# Design review: a nanobody against an FeS cluster biogenesis domain-containing protein

Target, FeS cluster biogenesis domain-containing protein: MELLLTEEAKEKLQNQINEGEQVLLDIEDGDGPFADSLVTCQLDTSFRLIIVKKNTTKDLSLYTEKVKTPIGVIWIKKSALIYMDNPTTIAVEPTYKSLQLKGASGLLKGNLQIMHAE

Starting nanobody, numbered sequentially along the chain: EVQLVESGGGLVQAGDSLRLSCTASGRTSSISKMAWFRQAPGKEREFVSVILLEYGVTDYADSVRGRFSISADSAKNTVYLQMNSLKPEDTAVYYCAVILNYRGSYPRLPESYAHWGQGTQVTVSS

The predicted pose of the binder on its target:
Amino acid sequence: MELLLTEEAKEKLQNQINEGEQVLLDIEDGDGPFADSLVTCQLDTSFRLIIVKKNTTKDLSLYTEKVKTPIGVIWIKKSALIYMDNPTTIAVEPTYKSLQLKGASGLLKGNLQIMHAE
Amino acid sequence: EVQLVESGGGLVQAGDSLRLSCTASGRTSSISKMAWFRQAPGKEREFVSVILLEYGVTDYADSVRGRFSISADSAKNTVYLQMNSLKPEDTAVYYCAVILNYRGSYPRLPESYAHWGQGTQVTVSS
Repeated sequence: MELLLTEEAKEKLQNQINEGEQVLLDIEDGDGPFADSLVTCQLDTSFRLIIVKKNTTKDLSLYTEKVKTPIGVIWIKKSALIYMDNPTTIAVEPTYKSLQLKGASGLLKGNLQIMHAE
Repeated sequence: EVQLVESGGGLVQAGDSLRLSCTASGRTSSISKMAWFRQAPGKEREFVSVILLEYGVTDYADSVRGRFSISADSAKNTVYLQMNSLKPEDTAVYYCAVILNYRGSYPRLPESYAHWGQGTQVTVSS
């Protein structure tokens, strides 16, 4: 799996990551340490980035795919891989300047949100 | 070109199990995902299950989760669907389909699939 960043996406993400923090590419499928109890059998794909503090006690075992990127390592949730193209690109939407997730199949996530977790 | 042949369909009673197979031939090295869809009479084709071959990652429709299991045998270019605890509402033609070249971020949509088999009938009587 390759994960690409546009220059604008790289710049935007670098400003939000502190030293030693881990970056996760997540899918809200109701599983894992960041799951919201309100998220159930959703039909749409709900990608997000999670920035986890250096000293987290959360169990990150679901994030098994290590990908090197220009901003460092991003760990991808195993269940997310089946909804991704190879390569997948993190880009910036030109009108609202939000992050997007894109691939050869088109737009995977139009507003890729960043969650800062404990 | 990829060709897909399904087998293993039949008539069974509710609560029974069946195992479907789908064998791929031709240019199989470009296959990234293999999936099962089904279509009941008068209904649209619906997603059942998919496997991402490289990583062994699977996904299932909610209606079959916990009852059906998808697996692959790369040595035989074959994917299987193990169907347990079958119900009359599982009655349908089951189709095998593939996604090529690491494309298809929407694996639950039939439009994402490049090639389809001809289908195998599964009938579950009460």

All structures and binding effects described here came from computation, not measurement.

## 1. Tyr55Trp

In the binder's CDR2, Tyr55 lay against the target's Glu65 and Leu81 and hydrogen-bonded to Glu65 and the Met1 backbone. The predicted takeaway for Tyr55Trp was that binding deteriorated sharply, so the starting design stayed.

The variant could not be placed reliably on the target. Tryptophan is bulkier and lacks tyrosine's hydroxyl, so it probably could not reproduce the same fit and hydrogen bonds.

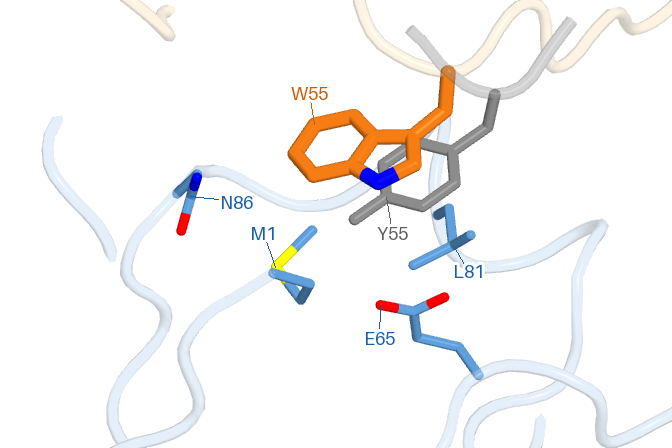
Tyr55Trp beside the target's Met1, Glu65, Leu81 and Asn86, with the old side chain gray, the new one orange and target residues blue. These views use one predicted model apiece and draw its polar contacts as dashes; the discussion ignores those that don't recur across predictions.

## 2. Pro107Glu

Pro107, in the binder's CDR3, rested against the target's Tyr83. On this prediction, Pro107Glu made binding much weaker, and it was dropped.

No dependable bound structure emerged. A likely explanation is that a charged carboxylate, which is costly to shield from water, suited this nonpolar contact poorly.

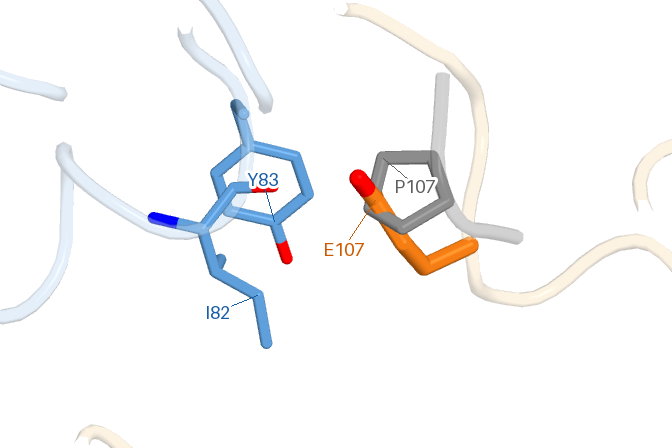
Pro107Glu with the target's Ile82 and Tyr83.

## 3. Tyr102Lys

The binder's Tyr102, also in CDR3, leaned on Asn86 in a target loop. The Tyr102Lys variant was predicted to keep about the affinity of the starting design, which remained in place.

Lysine touched the same Asn86. Its long methylene chain could apparently stand in for the ring at this modest contact, with no evident benefit from its charge.

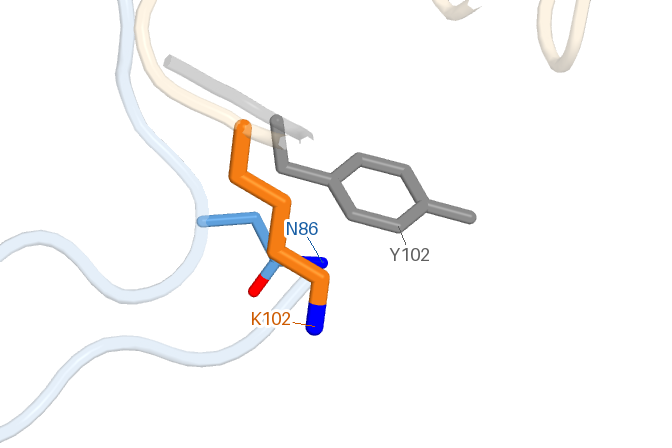
Tyr102Lys next to the target's Asn86.

## 4. Leu52Ile

Leu52 in the binder's CDR2 sat against the target's hydrophobic Leu81 and Ile82. With Leu52Ile in place, the binder was expected to hold the target far more loosely, and leucine was retained.

The model found no trustworthy binding arrangement. Isoleucine is the same size as leucine but branches closer to the backbone, which suggests that shape mattered here as well as hydrophobicity.

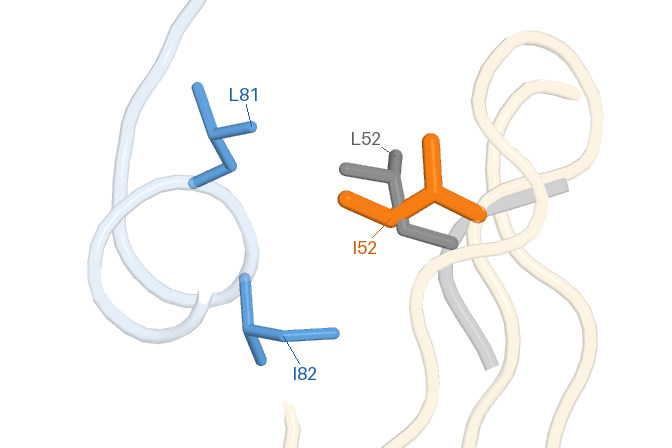
Leu52Ile with the target's Leu81 and Ile82.

## 5. Tyr55Ala

This swap removed the binder's Tyr55 ring and hydroxyl, which engaged the target's Met1, Glu65 and Leu81. Tyr55Ala weakened predicted binding and was not kept.

Alanine only grazed the target's Lys78. A methyl group presumably could neither cover Leu81 nor replace the hydrogen bonds, so this position seemed to need more than a side chain that avoided crowding.

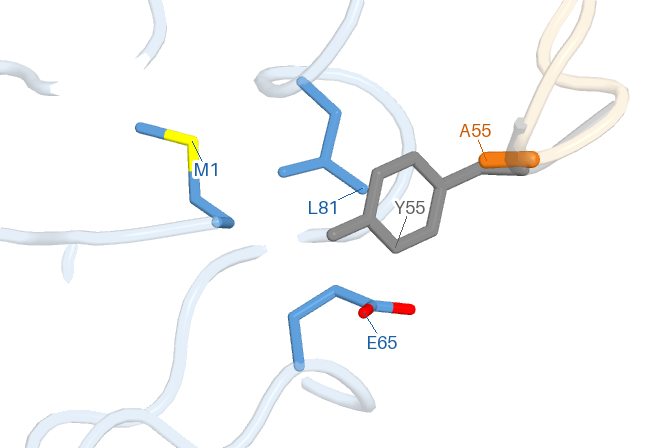
Tyr55Ala with the target's Met1, Glu65 and Leu81.

## 6. Tyr102Trp

The binder's Tyr102 still had just one partner, the target's Asn86. For Tyr102Trp, the computed takeaway was that binding improved, and this variant became the best design so far.

Tryptophan kept Asn86 and also reached the target's Met1 and Asp85. Its broad indole probably covered surface that tyrosine and lysine had left unused. The same swap had fared very differently at position 55, where tyrosine already had several partners.

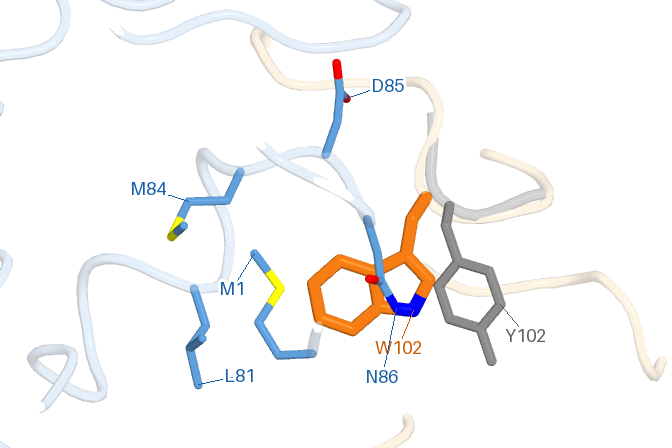
Tyr102Trp among the target's Met1, Leu81, Met84, Asp85 and Asn86.

## 7. Pro107Val

In the binder now carrying Trp102, Pro107 contacted the target's Tyr83. On this prediction, Pro107Val made binding stronger, and it joined Trp102 in the best design so far.

Valine touched both Ile82 and Tyr83 of the target. Elsewhere, the binder's Lys33 gained a hydrogen bond to the target's Met84 backbone, Asp59 settled against Tyr83, and Trp102 formed a backbone-to-backbone bond with Asn86. Two hydrogen bonds disappeared, from the binder's Gly104 to the target's Ser105 and from the binder's Ser105 side chain to Asp85. Unlike glutamate, valine offered a compact nonpolar group to a hydrophobic patch, and removing proline's ring may also have let CDR3 resettle.

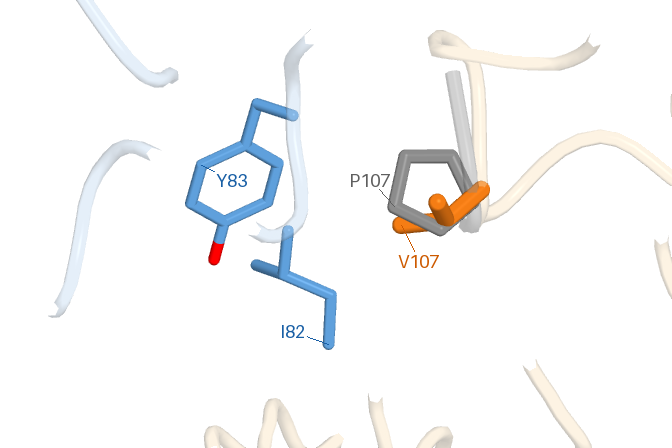
Pro107Val with the target's Ile82 and Tyr83.

## 8. Tyr55Thr

In the updated binder, Tyr55 hydrogen-bonded to Glu65 on a target strand and lay against both Glu65 and Leu81. The Tyr55Thr variant was predicted to lose a great deal of affinity and was set aside.

Threonine held no consistent contact with the target. Backbone hydrogen bonds also vanished from the binder's Trp102 to Asn86 and from its Ser105 to Asp85. Threonine has a hydroxyl, but it was probably too short to deliver it to Glu65.

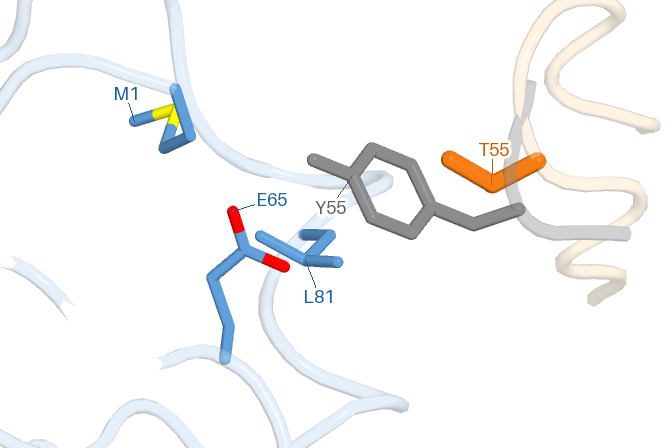
Tyr55Thr with the target's Met1, Glu65 and Leu81.

## 9. Gly104His

Gly104 in the binder's CDR3 hydrogen-bonded through its backbone to the target's Asp85. Once Gly104His was introduced, the modelled binder held the target more loosely, so glycine stayed.

Histidine merely brushed the target's Asp85 and Ser105, and the backbone bond was gone. The binder's Arg103 gained a backbone bond to the target's Ser105, and the binder's Ser105 met Tyr83, but these did not compensate. The loop may have needed glycine's small size or conformational freedom to approach Asp85.

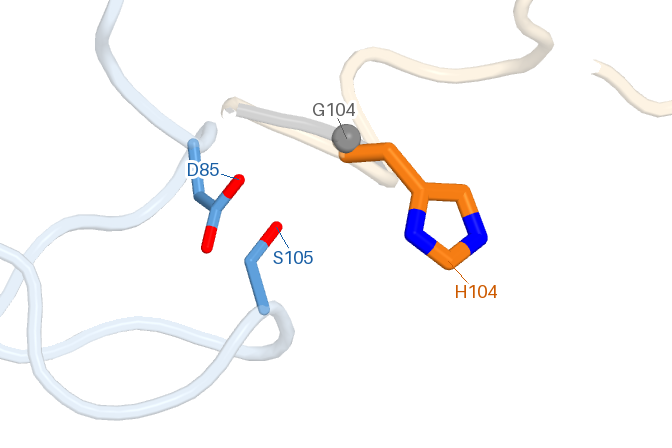
Gly104His near the target's Asp85 and Ser105.

## 10. Asp59Leu

The binder's Asp59, in CDR2, touched and hydrogen-bonded to the target's Tyr83. Asp59Leu had little effect on predicted binding and was not carried forward.

Leucine gave up the hydrogen bond but lay against both Ile82 and Tyr83, while the binder's Val107 lost its Tyr83 contact. The added hydrophobic contact seemed roughly to balance those losses.

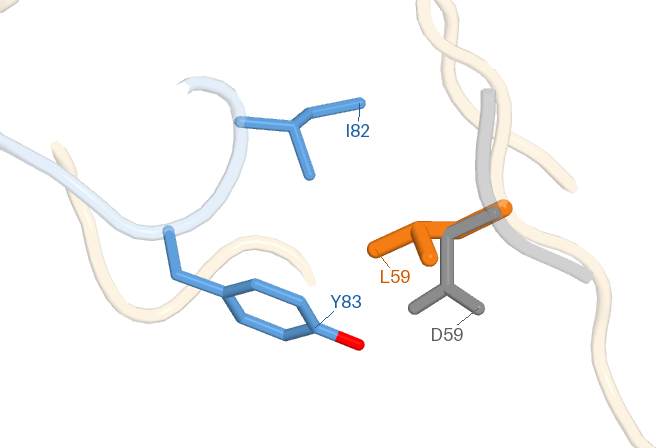
Asp59Leu with the target's Ile82 and Tyr83.

## 11. Gly104Pro

This swap put a ring into the binder's backbone where Gly104 bonded to the target's Asp85. The predicted takeaway for Gly104Pro was a steep deterioration in binding, and the best design so far was unchanged.

Proline made only glancing contact with the target's Asp85 and Ser105. The binder's Ser105 regained a hydrogen bond to Asp85, but Lys33 lost its packing against the target's Ile82, and Trp102 lost its backbone bond to Asn86. Proline lacks an amide hydrogen and restricts the backbone, either of which could have disrupted the arrangement glycine allowed.

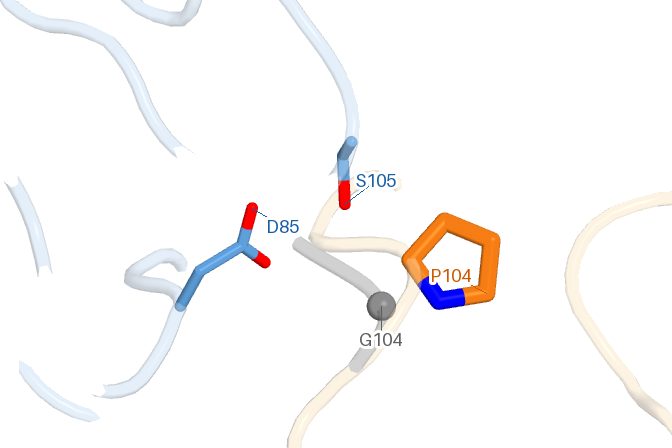
Gly104Pro near the target's Asp85 and Ser105.

## 12. Tyr106Pro

Tyr106 in the binder's CDR3 rested on the target's Ser105 and hydrogen-bonded to the backbone of its Leu107. On this prediction, Tyr106Pro made binding weaker, and tyrosine was kept.

Proline found no lasting partner. The binder's neighboring Ser105 lost its Met84 contact, its backbone bond to Asp85 and its side-chain bond to the target's Ser105. New hydrogen bonds, from the binder's Trp102 to the Met84 backbone and from its Ser105 to the Tyr83 backbone, did not make up the difference. Proline probably reshaped the loop as well as removing tyrosine's contacts.

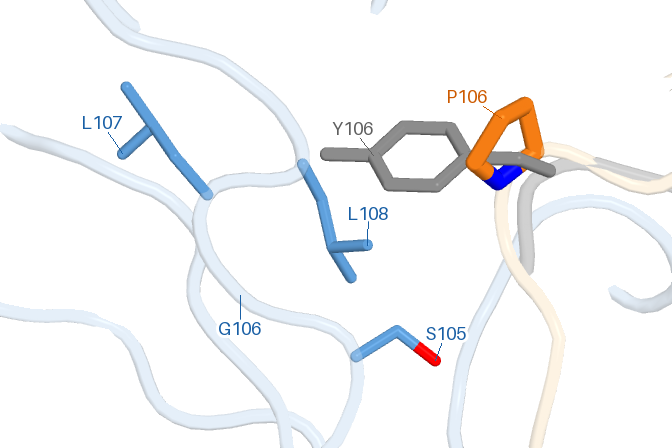
Tyr106Pro beside the target's Ser105, Gly106, Leu107 and Leu108.

## 13. Thr58Ser

Thr58 in the binder's CDR2 only skimmed the target's Ile82. The Thr58Ser variant was expected to keep roughly the affinity of the best design so far, and it did not replace that design.

Serine was equally peripheral. The binder's Gly104 regained a backbone bond to the target's Ser105, while Lys33 lost packing against Ile82 and Val57 lost it against Ser79 and Ile82. These shifts did not clearly explain the even result.

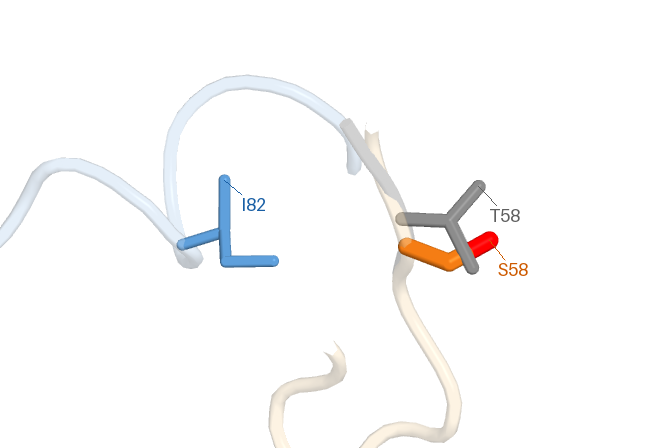
Thr58Ser near the target's Ile82.

## 14. Gly104Ile

Here a branched side chain replaced the binder's Gly104, whose backbone bonded to the target's Asp85. With Gly104Ile, the binder was predicted to grip the target far more loosely, and the swap was discarded.

Isoleucine scarcely reached the target's Asp85 and Ser105. The binder's Ser105 picked up Tyr83 but lost its side-chain bond to the target's Ser105. The binder's Lys33 also lost its bond to Met84, and Trp102 its contact with Asp85. Three chemically different replacements had all lost the backbone bond at position 104, pointing to a need for glycine's geometry.

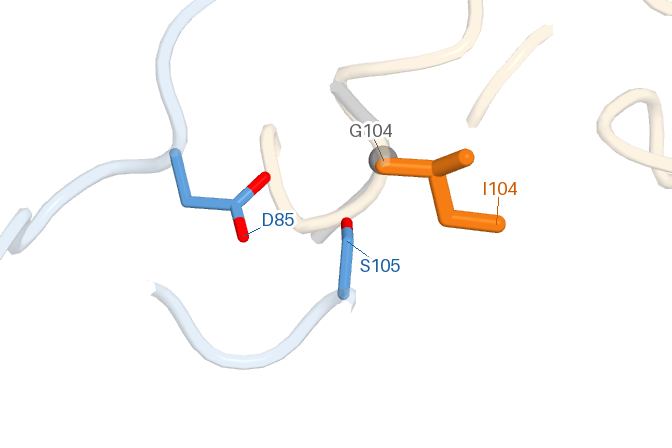
Gly104Ile near the target's Asp85 and Ser105.

## 15. Ser105Thr

The binder's Ser105 nestled against the target's Met84 and Leu108. Its backbone hydrogen-bonded to the target's Asp85 and Ser105, and its hydroxyl also bonded to that serine. Ser105Thr greatly weakened predicted binding and was not adopted.

Threonine kept only the Leu108 contact, and the binder's Trp102 lost its backbone bond to Asn86. The extra methyl group probably did not fit this snug site and pulled the hydrogen bonds out of alignment.

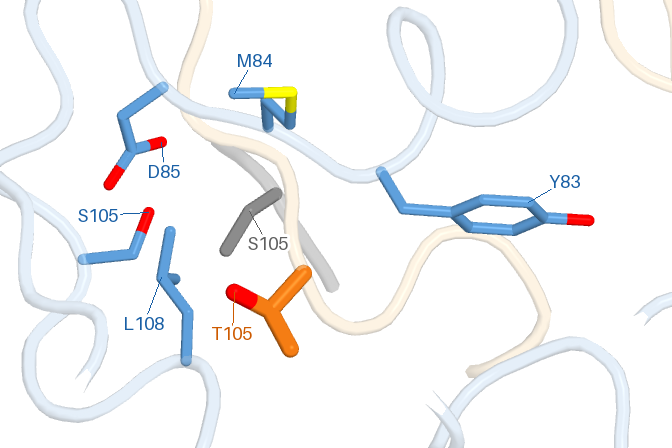
Ser105Thr among the target's Tyr83, Met84, Asp85, Ser105 and Leu108.

## 16. Trp102Ile

By this stage, the binder's Trp102 covered the target's Met1, Leu81, Asp85 and Asn86, with a backbone-to-backbone bond to Asn86. The computed takeaway for Trp102Ile was that binding deteriorated severely, so tryptophan stayed.

Isoleucine lost all of these contacts and only grazed the target's Ala104. New contacts from the binder's Gly104 backbone to the target's Ser105, and from Tyr106 to Leu108, did not offset the loss. Since lysine had matched tyrosine earlier, reach seemed more important here than hydrophobicity alone.

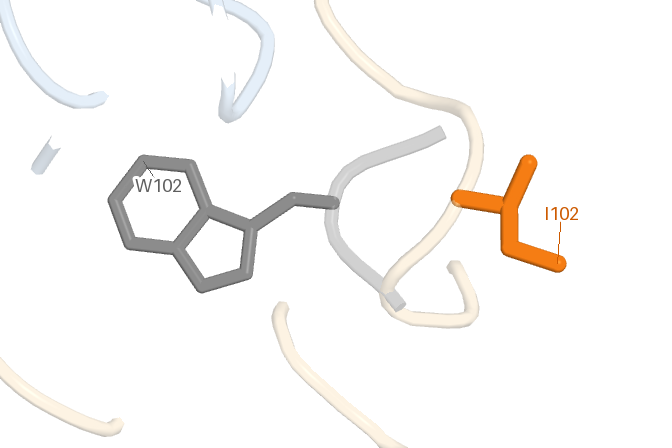
Trp102Ile, with the old binder laid onto the new pose and no target residue close enough to be drawn.

## What this target wants from a binder

The best design overall carried Tyr102Trp/Pro107Val. It was predicted to bind far better than the start, with a confidently modelled interface.

Final nanobody: EVQLVESGGGLVQAGDSLRLSCTASGRTSSISKMAWFRQAPGKEREFVSVILLEYGVTDYADSVRGRFSISADSAKNTVYLQMNSLKPEDTAVYYCAVILNWRGSYVRLPESYAHWGQGTQVTVSS

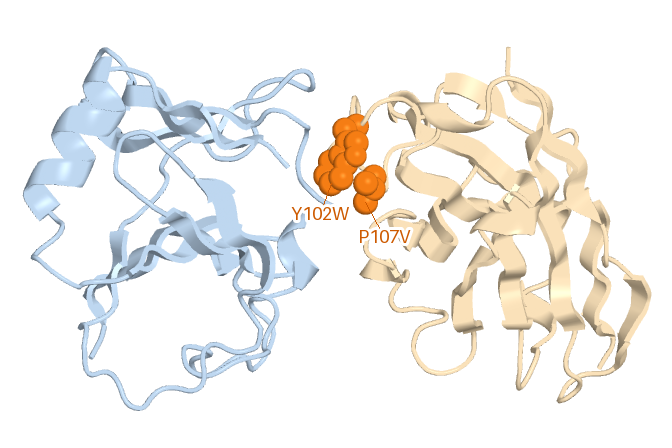
The final complex, with the target pale blue, the binder pale orange and the side chains changed from the start as orange spheres.

The predictions favored close nonpolar packing around the target's Leu81, Ile82 and Tyr83, supplied by the binder's Val50, Leu52, Val57 and Val107. Lys33 in CDR1 added hydrogen bonds to the target's Ile82 and Met84 backbones, although it, Val50 and Val57 were never varied. Binder position 55 favored tyrosine, whose ring and hydroxyl together served Leu81 and Glu65.

Along the target's loops, the predictions favored a broad aromatic at binder position 102, glycine at 104, serine at 105 and tyrosine at 106. Together these engaged the target from Met84 to Asn86 and from Ser105 to Leu108, often through backbone hydrogen bonds. Binder positions 58 and 59 tolerated the one swap tried at each.

The predictions argued against giving the binder a negative charge at 107, proline at 106, a side chain at 104, or a larger or smaller substitute for Tyr55. They also disfavored branching next to the backbone at 52, 102 and 105, even where the swap looked conservative.